Editing a nanobody against a Flavobacterium DUF7674 protein

The starting design was a 120-residue nanobody modelled against a largely helical patch of a DUF7674 domain-containing protein from Flavobacterium. All structures and binding outcomes described here were computed, not measured.

Target sequence: MKTKIYEAIQQWIPDSKNWFDFPSTNDETINQYALLKSVARFCNEKMDSTDEEEAESAKEVIRVINMLYESGNQYTRNAIENEFFTELSTQENPASLKKHLSLLSKESKQGYLKTLLEN

Starting nanobody: ELQLVESGGGLVQAGGSLTVSCAASGRFSSDYVGGWSRQAPGKERELVAGIVWEGLTFYADTVKGRFTISRDNAKNTLYLQMNSLKPEDTAMYYCAARTFKSSSRRKFYWGQGTQVTVSG

Here is the predicted structure of the unmutated complex.
């Protein structure tokens, strides 16, 4: 079962078909949360790659997340915060944080900083 | 462990200004993100401002244009300058920090808070 987030990633990044594990449960909400977590792990693995194409693929994913966060409803923003931003933050260091902040839109940057500072 | 102590709160009239400070036992450097949150009676805690290295800042819409976050690395101090204060800004103000040092066991820190009361 495809989710709205899966379809957006595929539309904007056609080459992304094989980048993520996509769980195929009967629960669309669980599939969407698991996808967001996998997408964040992909970004964490690839952002610091010496392979320029791998690093660029992580940046493309961040740009799609920006669009979804800006244009999405509250459900989508909450899912991104709870699954994508939370997972992205687990391996942050000063260099990776600088890169992420440079790629996040104003709205996404606000949501990410909120996630980092709310605990 | 990083310890944060807020100060500078008090009573101020609407339209006035106030600066709250947060003294840190560790350095505010590229290894930390700093911020200010507030909690008013009967309301949820709200992140009002954040700052990272090199002066990249964030502000909640409710305070944008009126509040300015800054830091002084020589003094290990985070500041929130609050101008054009409104009664709605009355809250306990908390300094917050998130560390990204791999050697740190604790990632997130809060201070004890400083009360800001805007009358009138």
């Amino acid at each position: 079962m495809k989710t709205k987030i899966y379809e957006a990633i595929q539309q904007w990044i056609p080459d992304s078909k094989n980048w993520f594990d996509f769980p195929s449960t009967n629960d669309e909400t669980i599939n969407q949360y698991a996808l967001l977590k996998s997408v964040a792990r992909f970004c964490n693995e690839k952002m610091d790659s010496t392979d320029e194409e791998e690093a660029e693929s992580a940046k493309e994913v961040i740009r799609v997340i920006n669009m979804l966060y800006e244009s999405g409803n509250q459900y989508t923003r909450n899912a991104i915060e709870n699954e994508f931003f939370t997972e992205l933050s687990t391996q942050e260091n000063p260099a990776s944080l600088k890169k992420h902040l440079s790629l996040l839109s104003k709205e996404s940057k606000q949501g990410y900083l909120k996630t980092l500072l709310e605990n | 462990e990083l310890q944060l102590v807020e100060s500078g709160g008090g009573l101020v009239q609407a339209g006035g200004s106030l600066t709250v400070s947060c003294a840190a036992s560790g350095r505010f450097s590229s290894d930390y993100v700093g911020g200010w949150s507030r909690q008013a009676p009967g309301k949820e805690r709200e992140l009002v401002a954040g700052i990272v290295w090199e002066g990249l800042t964030f502000y909640a819409d409710t305070v944008k244009g009126r509040f300015t976050i800054s830091r002084d690395n020589a003094k290990n101090t985070l500041y929130l300058q609050m101008n054009s204060l409104k009664p709605e800004d009355t809250a306990m103000y908390y300094c917050a920090a998130r560390t990204f040092k791999s050697s740190s066991r604790r990632k997130f820190y809060w201070g004890q808070g400083t009360q800001v009361t805007v009358s009138g």

Residues are numbered sequentially along each chain, not by an antibody scheme. The binder's three variable loops, CDR1 to CDR3, and framework residue L47 covered the target leucines L97, L101, L113, L116 and L117. Polar target residues such as E92, K98, K109 and Q110 bordered this hydrophobic surface. Each round edited the best design so far, called the current lead, and was judged against it.

Round 1 tried R98W in CDR3, where the arginine lay against target L116 and hydrogen-bonded to its backbone. Predicted affinity decreased sharply, and the edit was dropped. The model found no reliable placement for the binder. A rigid indole probably could not fit or donate a hydrogen bond as the long, flexible arginine had.

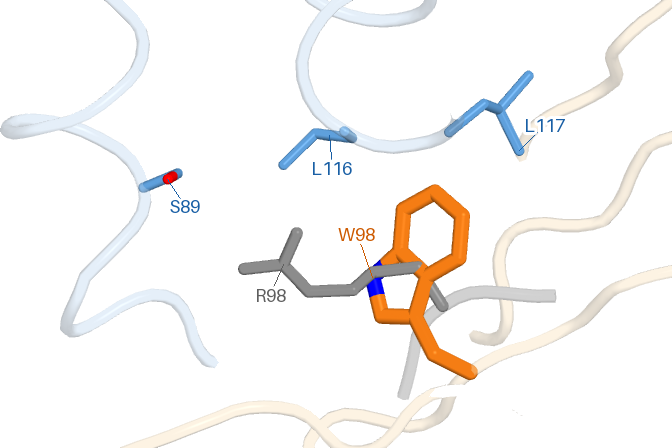
R98W is shown with the old side chain in gray, the new one in orange, and target S89, L116 and L117 in blue. Dashes in these pictures mark polar contacts in a single prediction; the text counts only contacts that most of the models share.

Round 2 paired I51V with V52A in CDR2. I51 had no consistent contact, while V52 rested on target L101 and L113. The pair came out ahead in the prediction and became the current lead. Both new residues only grazed the target, but binder V33 gained contact with target L113. Smaller side chains may have let the neighboring loop settle closer.

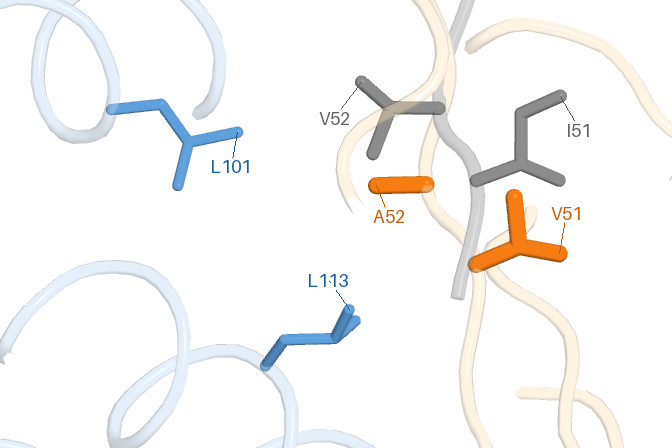
V52A and I51V are shown with target L101 and L113.

Round 3 combined G34F in CDR1 with G50W and F58K in CDR2. Both glycines brushed target L117, G50 also brushed L113, and F58 leaned on target Q110, L113 and K114. The modelled interaction got much weaker, so the lead stood. No dependable pose emerged. Large rings replacing glycines could have crowded the leucines, though losing the aromatic at 58 may also have mattered.

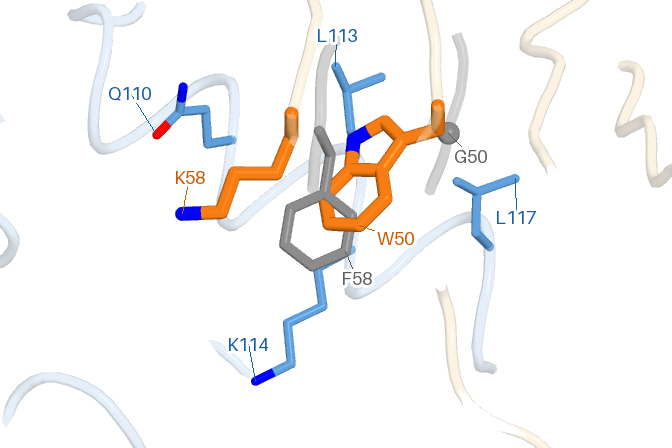
F58K and G50W are shown with target Q110, L113, K114 and L117.

Round 4 made S30M in CDR1 and E54Q in CDR2. S30 skimmed target P94, and E54, initially salt-bridged to target K98, had no stable partner in the current lead. The variant came out behind in the prediction and was set aside. Neither new residue held a contact, leaving the decline unexplained.

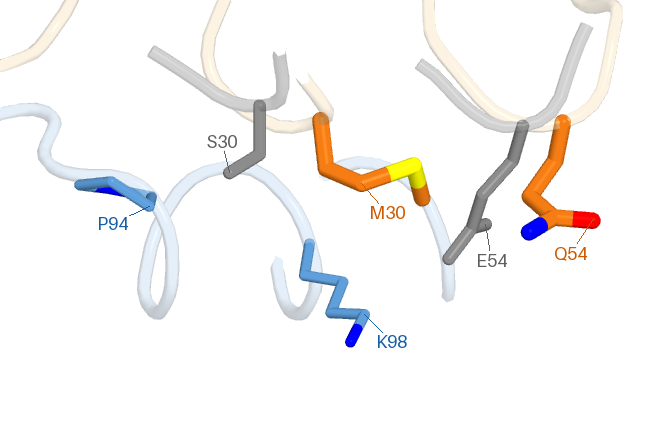
S30M and E54Q are shown with target P94 and K98.

Round 5 brought together G50W, T57Y and R98K. In CDR2, G50 lightly touched target L113 and L117, and T57 grazed Q110 and L113; R98 bonded to the target's L116 backbone. The set was predicted to be very harmful and was discarded. The binder had no convincing placement. Crowding by W50 was a plausible cause, as was lysine's more limited hydrogen bonding.

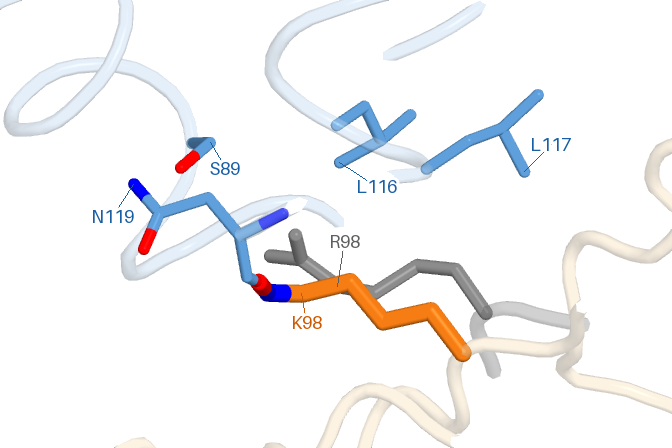
R98K is shown with target S89, L116, L117 and N119.

Round 6 tested D31N in CDR1 with G50I. D31 sat against target P94, and G50 lay just within reach of target L113 and L117. Predicted affinity decreased steeply, and neither edit was kept. The model could not settle on a pose. Since D31N preserved shape, suspicion fell mainly on the added bulk at 50.

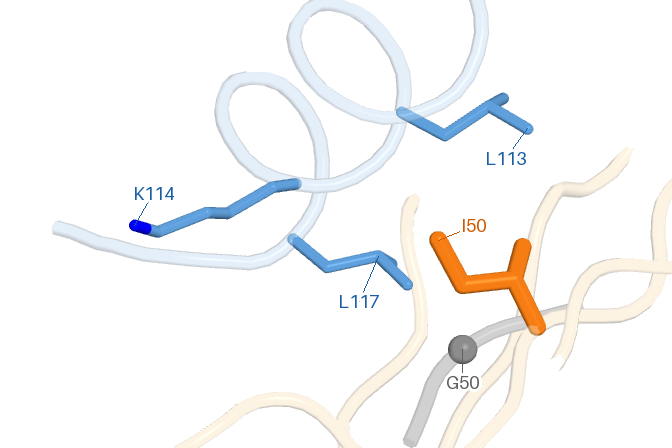
G50I is shown with target L113, K114 and L117.

Round 7 introduced Y32S, G34L and F58Y. Y32 in CDR1 made no regular contact, G34 brushed target L117, and F58 covered target Q110, L113 and K114. The modelled interaction got stronger, and all three edits entered the current lead. S32 remained free, L34 only grazed target L117, and Y58 lay on L113 and K114. Tyrosine preserved the aromatic packing, but the contacts did not reveal the source of the gain.

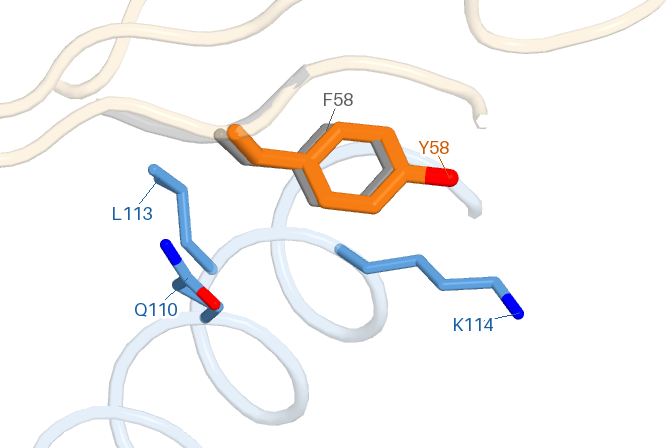
F58Y is shown with target Q110, L113 and K114.

Round 8 spanned the three loops with G35L, T57I and F108Q. G35 skimmed target L117, T57 skimmed Q110 and L113, and F108 pressed on target L117 and N119. This variant came out far behind in the prediction and was dropped. The binder shifted, with L35 against target L117 and Q108 disengaged. New hydrogen bonds from binder R98 and R106 to the target backbone apparently could not make up for the disturbed packing.

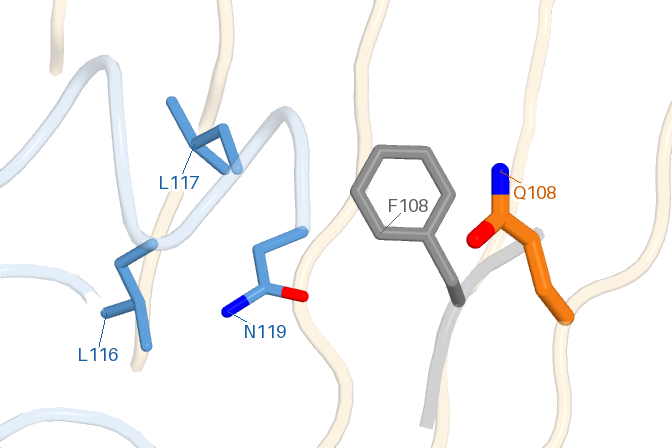
F108Q is shown with target L116, L117 and N119.

Round 9 made the single edit V33P in CDR1, where valine contacted target L113 and L117. Predicted affinity increased, making this the current lead. P33 kept both leucines and added target L116. Nearby, binder A52 settled on target L113 and W53 reached K109 and Y112, although some contacts were lost, including W53's with target K98. Proline's ring probably shaped the loop in a way that also reseated CDR2.

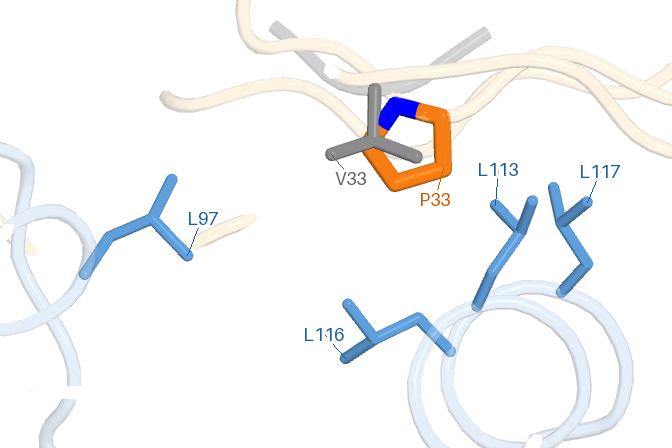
V33P is shown with target L97, L113, L116 and L117.

Round 10 joined G50P with F108E. G50 grazed target L113 and L117, and F108 rested on L117. The pair was predicted to be severely harmful, and the lead was unchanged. No trustworthy pose was found. Proline might have distorted the backbone at 50, while glutamate would have brought a charge beside a leucine.

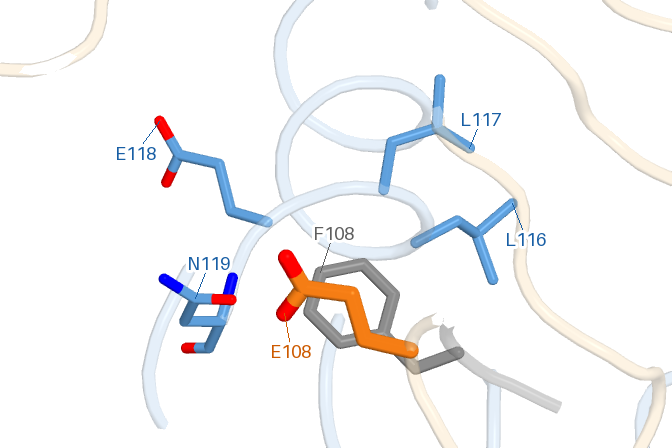
F108E is shown with target L116, L117, E118 and N119.

Round 11 tried W53M, L56D and R98H. In CDR2, W53 spanned target L97, L101, K109, Y112, L113 and L116, and L56 lay along K106, K109 and Q110. R98 hydrogen-bonded to the target backbone at L116 and N119. The modelled interaction got weaker, and the edits were left behind. M53 contacted target P94, L97 and K98, D56 formed a salt bridge with K109, and H98 touched L116 without the hydrogen bonds. The new charge pair seemingly did not repay those losses.

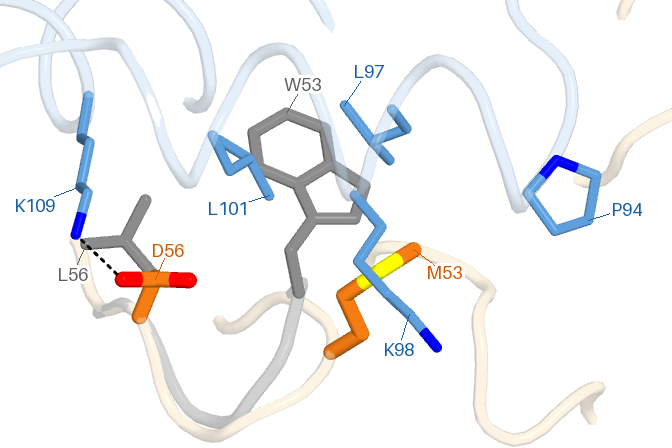
W53M and L56D are shown with target P94, L97, K98, L101 and K109, with the old binder overlaid on the new pose.

Round 12 tested R105Y, at a CDR3 position with no lasting target contact. The edit was predicted to be harmless but brought no clear gain, so the lead stayed. Y105 lay against target E92, L97 and L116, while binder R106 lost its salt bridge to E92 and its contact with L116. The neighbors appeared to trade the same patch of surface.

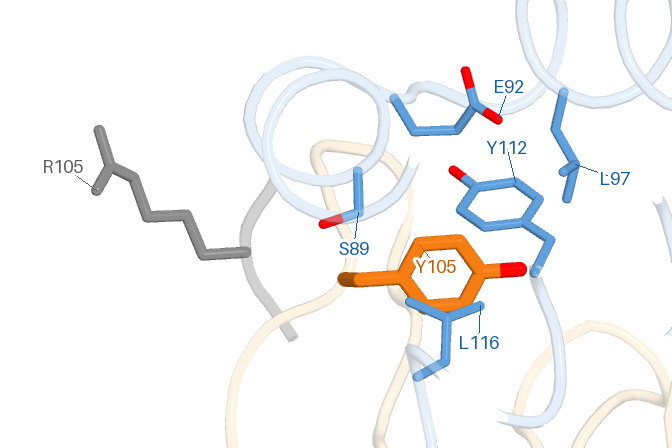
R105Y is shown with target S89, E92, L97, Y112 and L116, with the old binder overlaid on the new pose.

Round 13 combined P33I and W53P. P33 sat on target L113, L116 and L117, beside W53's broad patch around L101 and Y112. Predicted affinity decreased greatly, and the pair was rejected. I33 kept its predecessor's contacts and added target L97, but P53 merely brushed L97. Loss of the indole seemed the likelier cause, perhaps compounded by altered loop shapes.

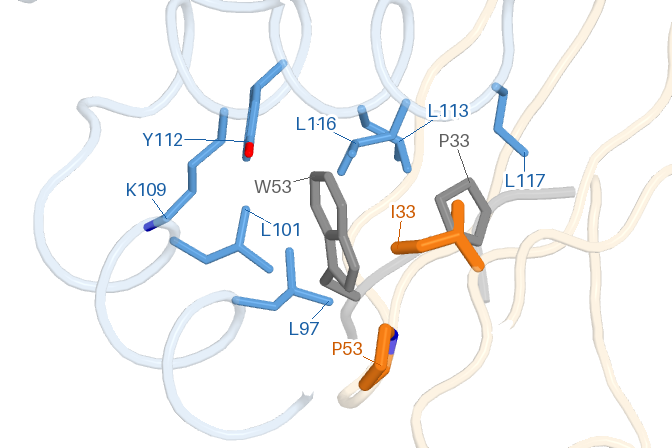
P33I and W53P are shown with target L97, L101, K109, Y112, L113, L116 and L117.

Round 14 made W53S and T57Y. W53 covered the target's leucine-rich patch, and T57 had a backbone hydrogen bond with target Q110. The design came out behind in the prediction and was not kept. S53 made no sustained contact, and Y57 only skimmed target Q110 and L113. Binder L56 moved onto target L101 and L113, possibly offsetting part of the loss.

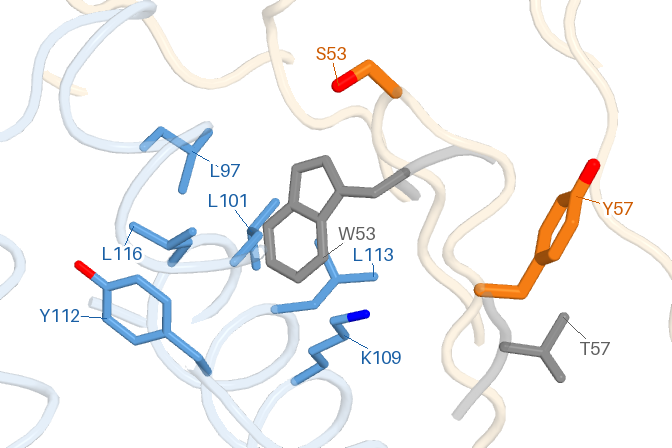
W53S and T57Y are shown with target L97, L101, K109, Y112, L113 and L116.

Round 15 introduced G35Q, L56M and S104D. G35 grazed target L117, L56 lined K106, K109 and Q110, and S104 in CDR3 brushed target E92 and N93. The modelled interaction got far weaker, so the lead remained. Q35 pressed on target L117 and bonded to its backbone, M56 met K109 and L113, and D104 held no contact. Binder R106 lost its salt bridge. Crowding at 35, or repulsion between D104 and target E92, could have been responsible.

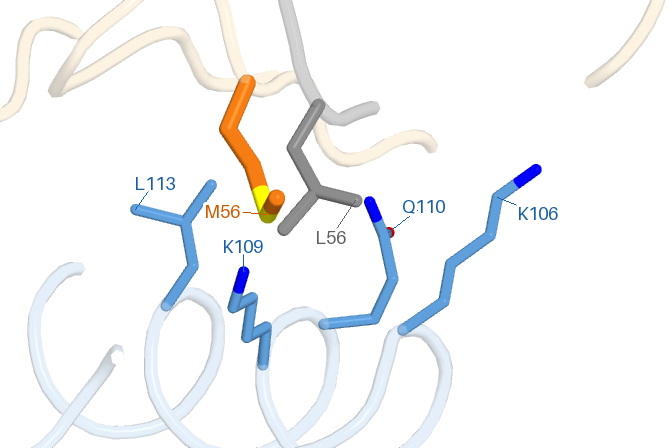
L56M is shown with target K106, K109, Q110 and L113.

Round 16 altered CDR3 with S104I, R105Q and F108D. S104 skimmed target E92 and N93, R105 had no regular partner, and F108 lay on target L117. The combination was predicted to be harmful and was dropped. I104 and D108 stayed off the target, and Q105 just reached its N119. The likeliest cost was losing the phenyl ring against L117.

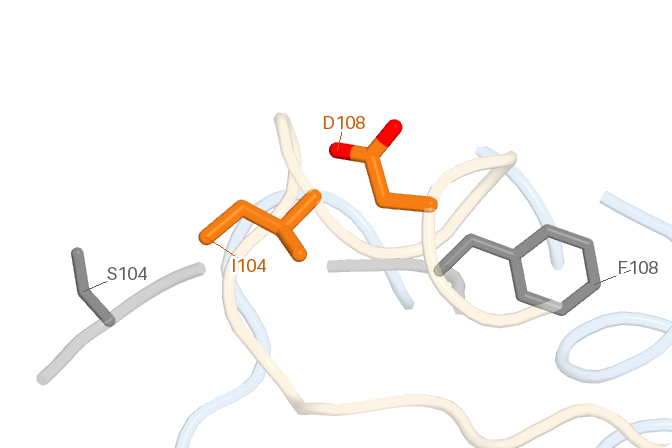
F108D and S104I are shown with the old binder overlaid on the new pose and no target residue close enough to draw.

Round 17 tried W53F alone, where tryptophan touched target L97, L101, K109, Y112, L113 and L116. Predicted affinity decreased, and W53 was retained. F53 contacted target L97, K98 and L101 but no longer reached the helix carrying Y112. An aromatic ring alone seemed insufficient, with the larger indole needed to span the patch.

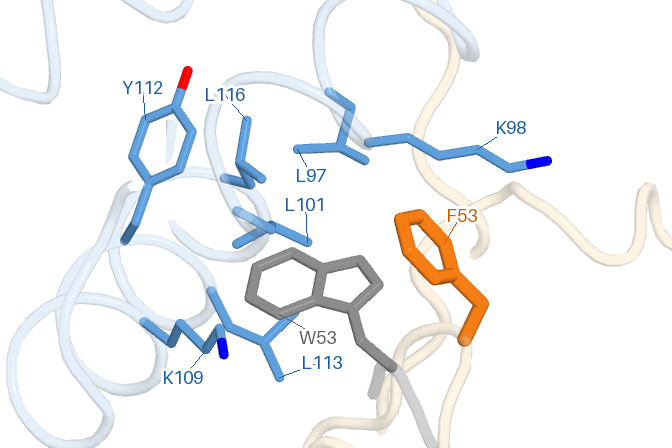
W53F is shown with target L97, K98, L101, K109, Y112, L113 and L116.

Round 18 tested Y58N, replacing a ring that rested on target L113 and K114. The variant came out behind in the prediction, and the lead kept Y58. N58 hydrogen-bonded to the backbone of target Q110, while binder R106 lost its hold on target E92 and L116. The new bond was probably worth less than a ring lying across leucine and lysine carbons.

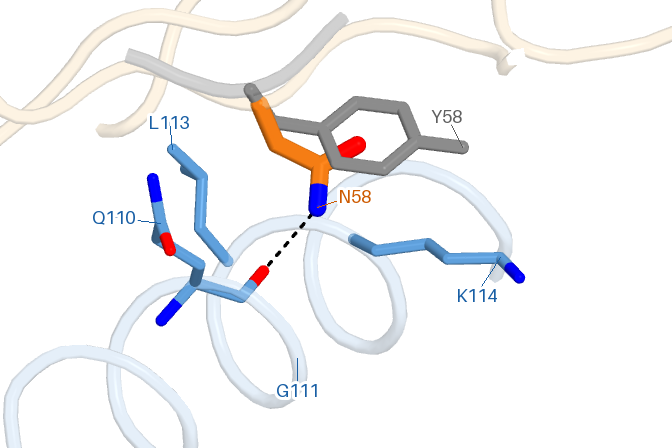
Y58N is shown with target Q110, G111, L113 and K114.

The best design overall came from round 9 and carried Y32S, V33P, G34L, I51V, V52A and F58Y. It came out far ahead of the start in the prediction, with a confidently modelled interface.

Final nanobody: ELQLVESGGGLVQAGGSLTVSCAASGRFSSDSPLGWSRQAPGKERELVAGVAWEGLTYYADTVKGRFTISRDNAKNTLYLQMNSLKPEDTAMYYCAARTFKSSSRRKFYWGQGTQVTVSG

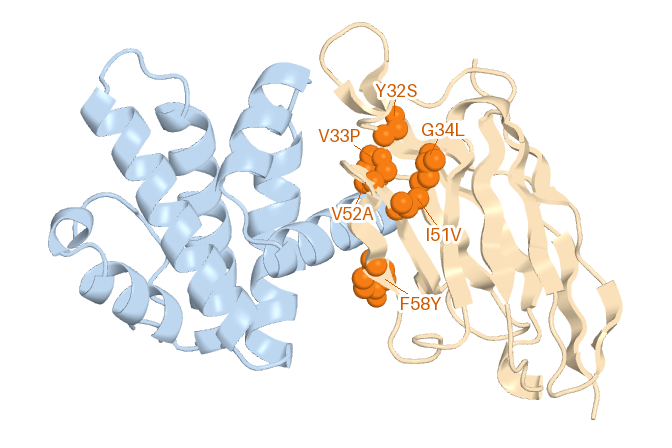
The final complex is shown with the target in pale blue, the binder in pale orange, and side chains that differ from the start as orange spheres.

The predictions favored a binder that closely covered the target's leucines. Single edits supported proline at binder position 33 against target L113, L116 and L117, tryptophan at 53 reaching from L97 to Y112, and an aromatic ring at 58 over L113 and K114. They also favored arginine at 98, probably for its hydrogen bonds to the target's C-terminal backbone. Combined edits suggested, less firmly, a small residue at 52 and a hydrophobic one at 108. Binder D31, L47, L56, T57, F100 and R106 completed the interface, though none was tested alone.

The predictions argued against replacing binder G35 or G50: every such variant fared much worse, albeit always alongside other edits, whereas position 34 accepted leucine. They also disfavored shrinking W53 or giving up hydrophobic packing for polar groups, even when a new hydrogen bond or salt bridge formed.